# Designing a nanobody against a pyrimidine/purine nucleoside phosphorylase

The target is a pyrimidine/purine nucleoside phosphorylase from Gallionellaceae, possibly a single domain of it. The site is a set of strands and neighboring loops that mixes aromatic, polar and charged side chains. The binder is a 115-residue nanobody with three binding loops, CDR1, CDR2 and CDR3.

Target sequence: MSDKFDNVSVGKKANVFFDGKCVSHSVYFSDGSRKTCGVILPDSQLTFNVGAPELMEITCGECSVKVAGESAFKTYAAGSSFKVAGNSSFEIRTGAEAVDYVCSFG

Starting nanobody: EVQLVESGGGLVQAGESLRLSCAASGSISGIEGAGWYRQPPGKQREGVAAIFDGGLIYYAESVKGRFAISKANAKNTVYLQMNSLRPEDTAVYYCKVFLPRNDYWGQGTQVTVSS

Computed backbone of the complex, before any changes:
């Protein structure tokens, strides 16, 4: 699987959340869809609220995630993903390394 | 929370025009763009048009030259001008807005095009 997106437009302005612990850029595809590519810094514990449903693909590093309504945190490493239902939330925790991700919207 | 209110749908004859509106309110700081999607009867939702900050615009091939997406200078409203409507344009039309961290959907408005 390619680690690059081809033929896309990238928003030059970074999206900065949680005092800089999470930073992303929007990526716009020729079919009119959008994804974000982002990084969560080490030693972070962040709660994200979700509007439209999301697919979070972990592309580098390892994190622990608890999706609202689930009983426990689960570990996600590079190459794995998790889904979050619309109008829900998740908590994500990083250890000693930063985590890279791609977020897609349903 | 973001609230989206679509309007402008209805029943029209083939060849006629409609203009859809989508007004956004709530926690809408930093909207990066908006789009229109449609779900024809018995089919999956499909993208129709999108407009992003900086002027990037997308149209599905099936609507190119007939539909036009735009934003009003009055903030937080996006429009879809639908000209030369065809029966196959019959669908529920949904607005979607793109914020830095989240996307949000509207509830949809019905467009029915009779022959």
């Amino acid at each position: 699987m390619s680690d690059k997106f081809d033929n896309v437009s990238v928003g030059k302005k970074a999206n900065v959340f949680f005092d800089g612990k999470c930073v992303s850029h929007s990526v716009y595809f020729s079919d009119g869809s959008r994804k974000t590519c982002g990084v969560i810094l080490p030693d972070s514990q962040l709660t994200f609220n979700v509007g439209a449903p999301e697919l979070m693909e972990i592309t580098c590093g390892e994190c622990s995630v608890k999706v609202a309504g689930e009983s426990a945190f689960k570990t996600y490493a590079a190459g794995s993903s998790f889904k979050v239902a619309g109008n829900s939330s998740f908590e994500i925790r990083t250890g000693a390394e930063a985590v890279d991700y791609v977020c897609s919207f349903g | 929370e973001v609230q989206l209110v679509e309007s402008g749908g209805g029943l029209v004859q083939a060849g006629e025009s409609l203009r859809l509106s989508c007004a956004a309110s709530g926690s809408i700081s930093g909207i990066e763009g908006a789009g229109w999607y449609r779900q024809p009867p018995g089919k999956q939702r499909e993208g129709v048009a999108a407009i992003f900050d900086g002027g990037l615009i997308y149209y599905a091939e099936s609507v190119k030259g007939r539909f036009a997406i735009s934003k009003a200078n009055a903030k937080n409203t996006v429009y879809l001008q639908m000209n030369s409507l065809r029966p196959e344009d019959t669908a529920v039309y949904y607005c979607k807005v793109f914020l830095p961290r989240n996307d949000y959907w509207g509830q949809g408005t019905q467009v029915t095009v009779s022959s």

All structures here are model-generated, and their binding effects are predicted rather than measured. Each candidate is compared with the parent sequence, the best design so far, and its substitutions are kept only if it does better. Numbering is sequential along each chain, with no antibody scheme, and residues belong to the binder unless marked as the target's.

## Y to F at position 58, F to H at position 98

What happens when CDR2 loses a hydroxyl and CDR3 gains a histidine? The pair is predicted to improve binding, and this candidate becomes the parent sequence.

F58 gives up tyrosine's hydrogen bond to the backbone of target D31 and lies against target F29, S30 and G32. H98 touches target R34 as phenylalanine did, but its ring nitrogens also allow a hydrogen bond, which may contribute to the gain. Nearby, A50 now meets target G32, and F52 meets target R34.

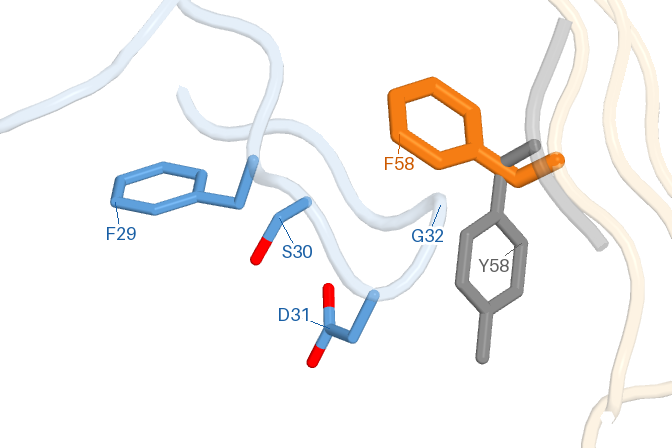
Y to F at position 58 beside target F29, S30, D31 and G32, with the old side chain gray, the new one orange and target residues blue. Only one of the repeated predictions is pictured each time, with dashes for its possible hydrogen bonds; the discussion ignores those that don't recur across predictions.

## L to F at position 99, Y to L at position 104

How does CDR3 fare with a ring added at one position and removed at another? Predicted binding is much weaker.

F99 keeps the backbone hydrogen bond to target R34, but L104 only grazes target G51, where tyrosine rested. A flat ring may suit the exposed backbone of a glycine better. H98 also loses its hydrogen bond to target R34, and A50 leaves target G32.

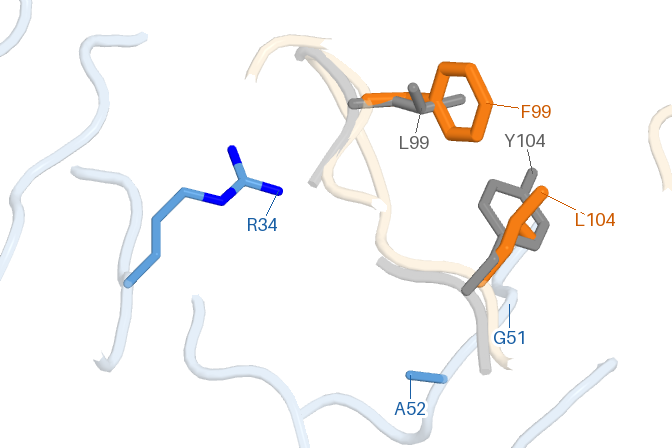
Y to L at position 104 and L to F at position 99, with target R34, G51 and A52.

## E to D at position 32, D to V at position 103

What comes of shortening an acid in CDR1 and replacing one in CDR3 with valine? The candidate is a poorer predicted binder.

E32 hydrogen-bonds to target S26 and Y28 and forms a salt bridge with target R34. D32, one carbon shorter, holds no lasting contact. V103 keeps the backbone hydrogen bond with target A52 and touches target F105, but cannot replace aspartate's salt bridge. Target R34 thus loses both acidic partners.

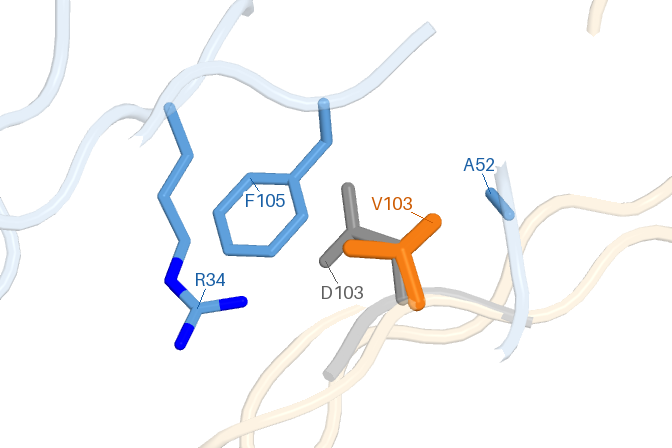
D to V at position 103, with target R34, A52 and F105.

## F to W at position 52, D to Y at position 103

What do larger, aromatic side chains do in CDR2 and CDR3? They are predicted to impair binding severely, and the nanobody has no reliable modelled placement.

In the parent sequence, F52 sits against target Y28, G32 and R34, while D103 lies close to target A52 and F105. Either larger ring might crowd its neighbors, but the contacts cannot confirm this.

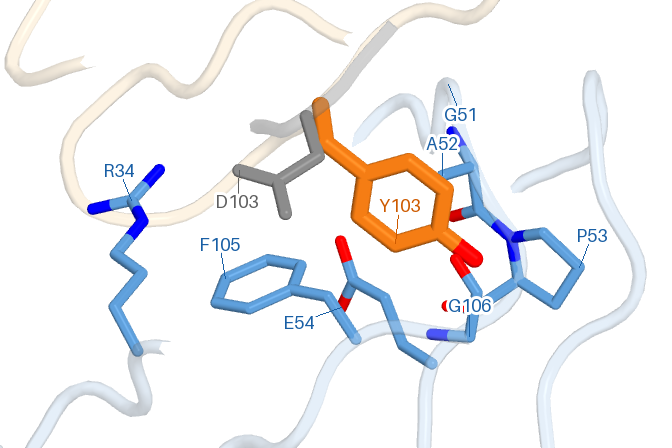
D to Y at position 103, laid onto the parent's pose, with target R34, A52 and F105.

## F to Q at position 58, K to F at position 96

Does it matter if CDR2 trades a ring for an amide and CDR3 a charge for a ring? These substitutions are predicted to diminish binding.

Q58 reaches only target S30, losing target F29 and G32. F96 cannot donate lysine's hydrogen bond to the backbone of target G106, and W105 loses its own bond there. New contacts from R45 and H98 apparently do not compensate.

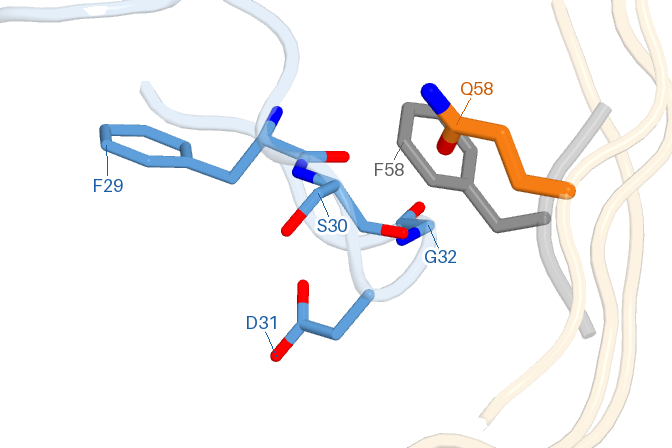
F to Q at position 58, with target F29, S30, D31 and G32.

## F to Y at position 58, D to A at position 103

What follows when tyrosine returns to CDR2 and a CDR3 acid becomes alanine? Predicted binding is stronger, and both substitutions enter the parent sequence.

Y58 lies along target S30, D31 and G32. A103 gives up the salt bridge to target R34 yet keeps the backbone hydrogen bond with target A52 and the contact with target F105. K96 now also engages target F105, perhaps helped by the smaller residue at 103, and L56 reaches target S9. That salt bridge appears dispensable.

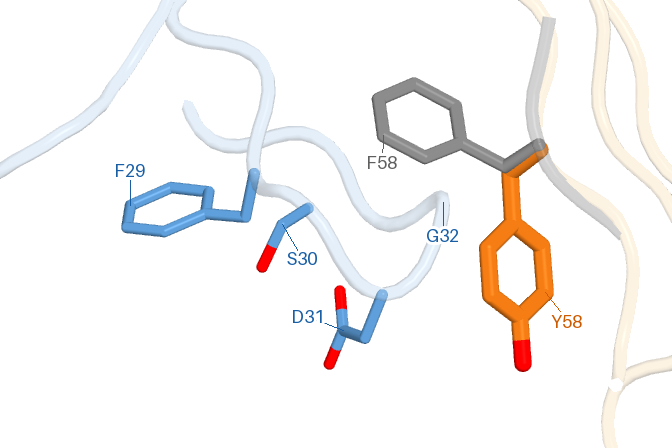
F to Y at position 58, with target F29, S30, D31 and G32.

## P to R at position 100, R to Y at position 101

How does CDR3 respond when its arginine moves back one place and tyrosine follows it? The result is a poorer predicted binder.

R100 adds hydrogen bonds to target A14 and N15, but loses proline's contact with target F17 and brings a positive charge near target K13. Y101 touches only target F17, giving up target F48, the hydrogen bond to target N49 and the salt bridge with target E54. Repulsion and lost packing may both count.

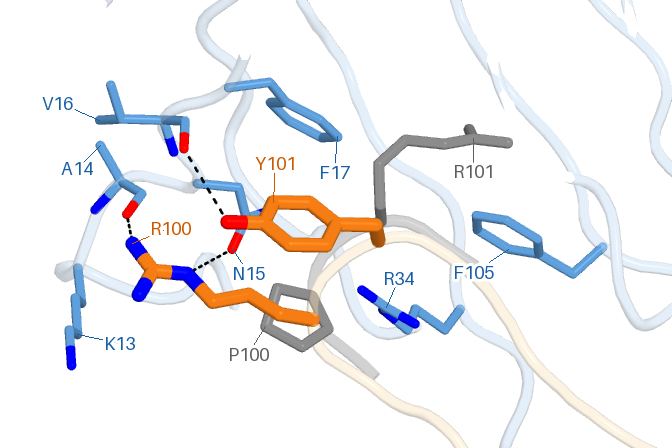
R to Y at position 101 and P to R at position 100, with target K13, A14, N15 and F17.

## L to F at position 56, R to I at position 101

What is the effect of a new ring in CDR2 and an isoleucine in CDR3? Together they are predicted to boost binding, making this candidate the parent sequence.

F56 meets target S9 and Y28, as leucine did, with a broader face. I101 drops arginine's bonds to target N49 and E54 but stays against target F17 and F48. Those rings plausibly suit a branched hydrocarbon, which has no charge to strip of water. E32 also settles against target R34.

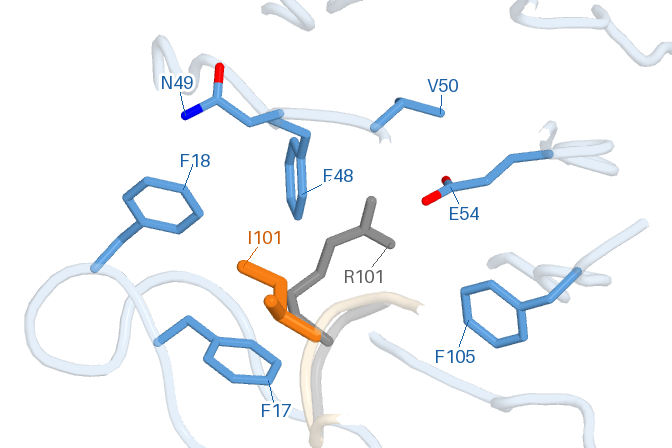
R to I at position 101, with target F17, F48, N49 and E54.

## L to D at position 99, P to F at position 100

What do an acid and a ring do side by side in CDR3? The candidate is a far poorer predicted binder.

Both residues keep their backbone hydrogen bonds to target R34, but D99 gains no salt bridge. F100 touches target N15 and no longer target F17, while I101 slips off target F48. Proline's rigidity may help hold this loop against the aromatic patch.

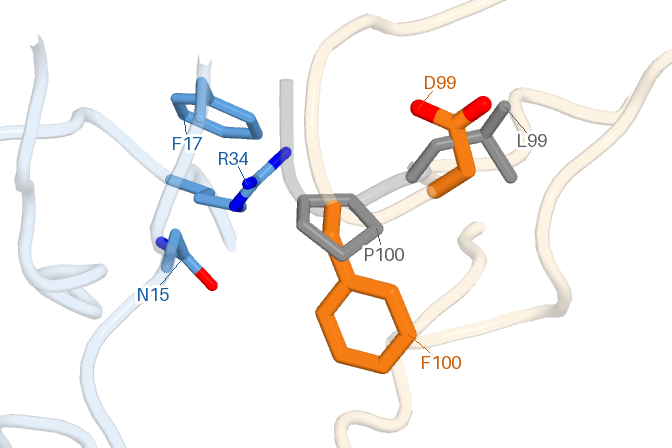
P to F at position 100 and L to D at position 99, with target N15, F17 and R34.

## F to G at position 56, Y to D at position 58

What happens when two CDR2 rings become glycine and aspartate? Predicted binding is far weaker, with no trustworthy arrangement of the complex.

F56 covers target S9 and Y28 in the parent sequence, and Y58 covers target D31 and G32. Glycine has no side chain to offer, and D58 could be repelled by target D31, though both explanations are inferences.

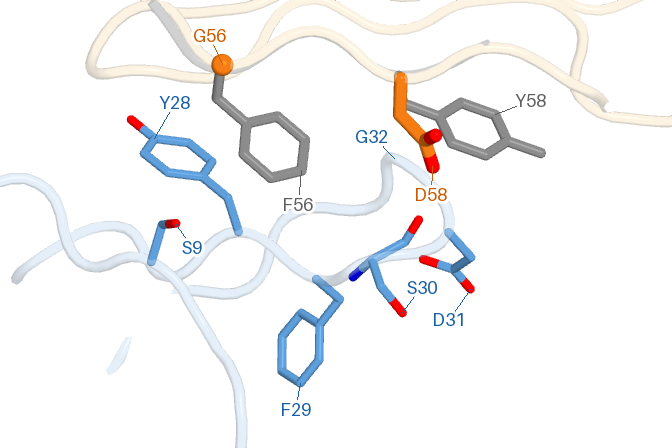
Y to D at position 58 and F to G at position 56, laid onto the parent's pose, with target S9, Y28 and D31.

## F to I at position 52, I to K at position 101

How do isoleucine in CDR2 and lysine in CDR3 compare with the parent's residues? They are predicted to impair binding greatly, leaving the docking uncertain.

The parent's F52 offers a flat face to target Y28 and R34, which isoleucine cannot copy. K101 would put a charge beside target F17 and F48. Arginine was tolerated there, so charge alone is an incomplete explanation.

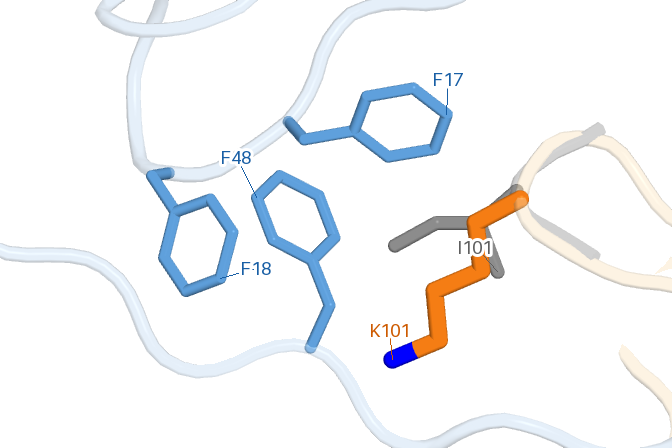
I to K at position 101, with target F17, F18 and F48.

## E to W at position 32, K to Y at position 96

What if charged residues in CDR1 and CDR3 both turn aromatic? This is predicted to diminish binding sharply, and no dependable pose emerges.

Tryptophan cannot reproduce the acidic link from E32 to target S26, Y28 and R34. Tyrosine lacks the flexible amine with which K96 bonds to the backbone of target F105 and G106. Either loss could matter.

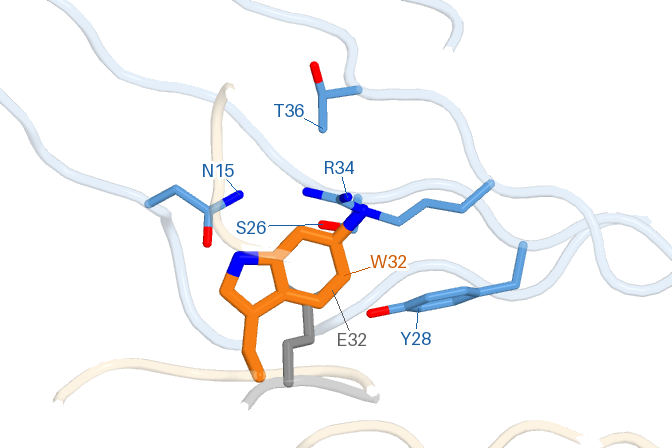
E to W at position 32, with target S26, Y28 and R34.

## P to R at position 100, N to R at position 102

What do two arginines bring to CDR3? Predicted binding is much weaker.

R102 gains a salt bridge with target E54 and lies along target F48, N49 and V50, but loses asparagine's backbone hydrogen bond to target R34. R100 again bonds to target A14 and N15 while leaving target F17 and approaching the like-charged target K13. The added polar contacts apparently fail to offset these costs.

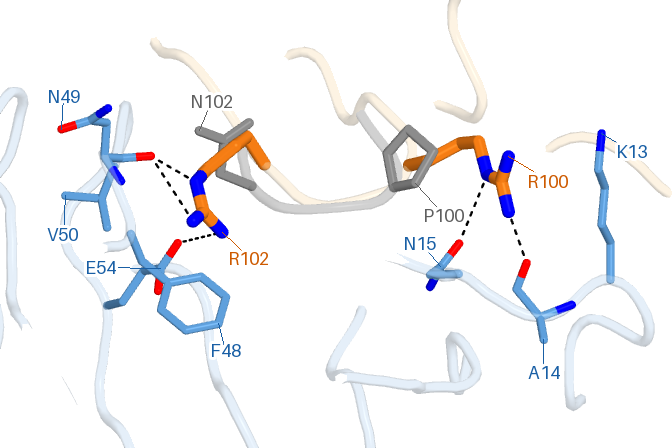
N to R at position 102 and P to R at position 100, with target K13, N15, N49 and E54.

## F to L at position 56, A to V at position 103

What results from restoring leucine in CDR2 and enlarging an alanine in CDR3? The candidate is a much poorer predicted binder.

L56 still meets target S9 and Y28. V103 keeps its backbone hydrogen bond and presses against target A52 and F105, but K96 loses its hold on target F105 and G106. K96 also let go in the earlier V103 candidate, suggesting that the branched side chain disturbs it.

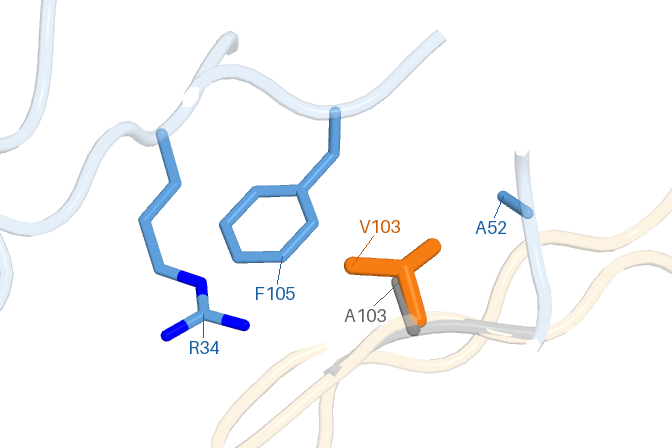
A to V at position 103, with target R34, A52 and F105.

## E to P at position 32, K to R at position 96

How does the design take a proline in CDR1 and a different base in CDR3? The pair is predicted to impair binding.

R96 preserves lysine's contacts with target F105 and G106. P32 keeps no stable contact, abandoning target S26, Y28 and R34, which makes it the likelier cause.

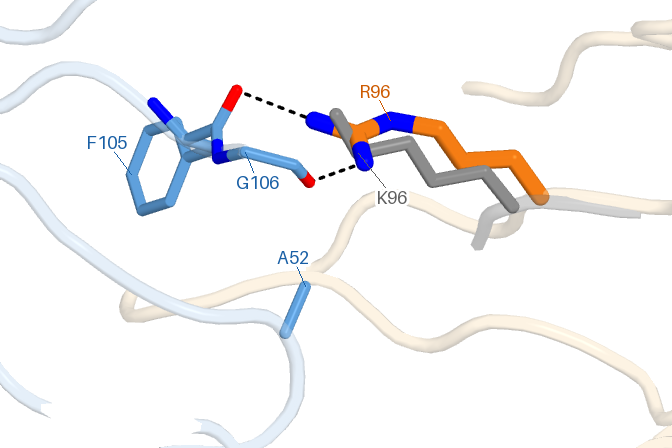
K to R at position 96, with target A52, F105 and G106.

## I to V at position 101, Y to G at position 104

What does trimming two CDR3 side chains do? It is predicted to diminish binding greatly, and the nanobody's position becomes unclear.

Valine has less reach than isoleucine toward target F17 and F48. Glycine removes the ring that rests on target G51 and may loosen the loop. The two effects cannot be separated.

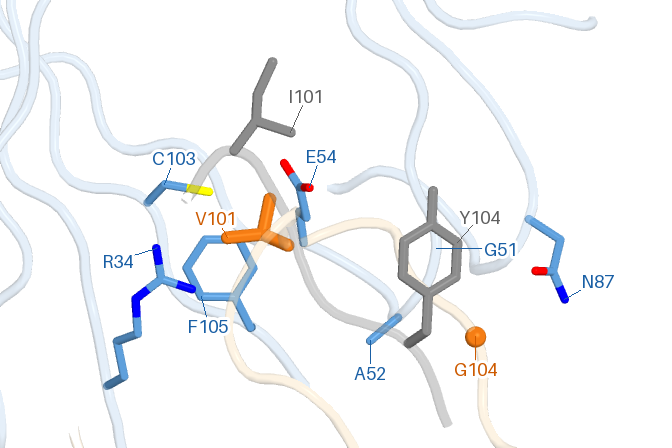
I to V at position 101 and Y to G at position 104, laid onto the parent's pose, with target G51, A52 and F105.

## E to D at position 32, N to S at position 102

What changes when polar side chains in CDR1 and CDR3 get shorter? Predicted binding is weaker.

D32 again misses target S26, Y28 and R34, only brushing target N15. S102 keeps the backbone hydrogen bond to target R34 but loses asparagine's bond to the backbone of target N49. Length seems to matter as well as polarity.

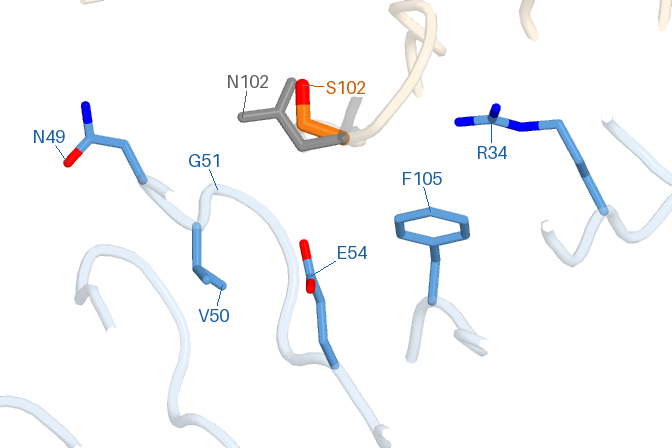
N to S at position 102, with target R34, N49 and V50.

## I to V at position 101, A to G at position 103

How does CDR3 fare with one carbon fewer at each of two positions? This is a far poorer predicted binder, without a convincing pose.

V101 may underfill the space by target F17 and F48, while G103 removes the methyl beside target F105 and adds flexibility. Both V101 candidates also introduce a glycine, so valine cannot be blamed alone.

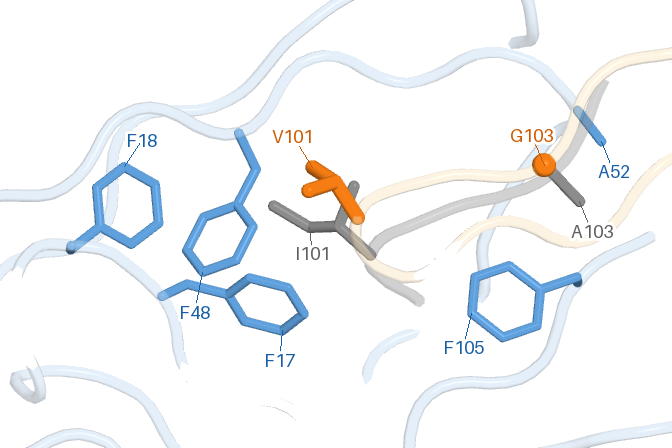
I to V at position 101 and A to G at position 103, laid onto the parent's pose, with target F17, F48, A52 and F105.

## The resulting design

The best design is a far better predicted binder than the start, with a confidently modelled interface. It carries L to F at position 56, F to H at position 98, R to I at position 101 and D to A at position 103.

Final nanobody: EVQLVESGGGLVQAGESLRLSCAASGSISGIEGAGWYRQPPGKQREGVAAIFDGGFIYYAESVKGRFAISKANAKNTVYLQMNSLRPEDTAVYYCKVHLPINAYWGQGTQVTVSS

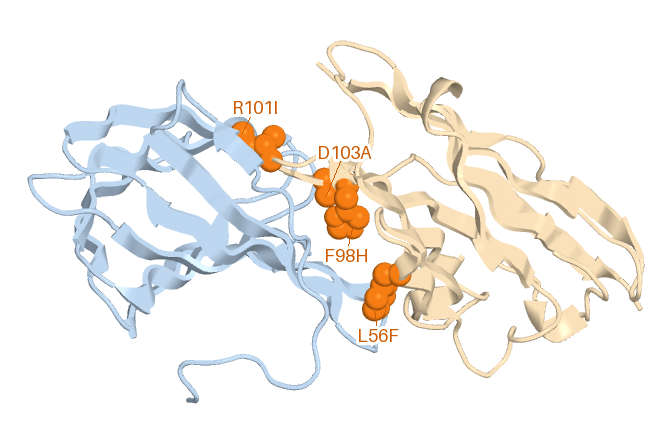
The whole final complex, with the target pale blue, the binder pale orange and side chains that differ from the start as orange spheres.

## What this target wants

Substitutions come in pairs throughout, so preferences at single positions are inferences. The predictions favor a binder that surrounds target R34, using a full-length glutamate at 32, histidine at 98 and backbone hydrogen bonds from positions 99, 100 and 102.

They favor rings in CDR2, with F52 and F56 against target Y28 and Y58 beside target D31 and G32. In CDR3, they favor P100 and I101 against target F17, with I101 also reaching target F48, N102 bonding to target N49, and Y104 on target G51. Alanine at 103 fits beside target A52 and F105, where K96 and framework residue W105 hold the end of the target chain.

The predictions argue against shortening or replacing E32, putting arginine at 100 near target K13, using valine or tyrosine at 103, and cutting contact residues down to glycine. On this site, close fit appears to count for more than additional salt bridges.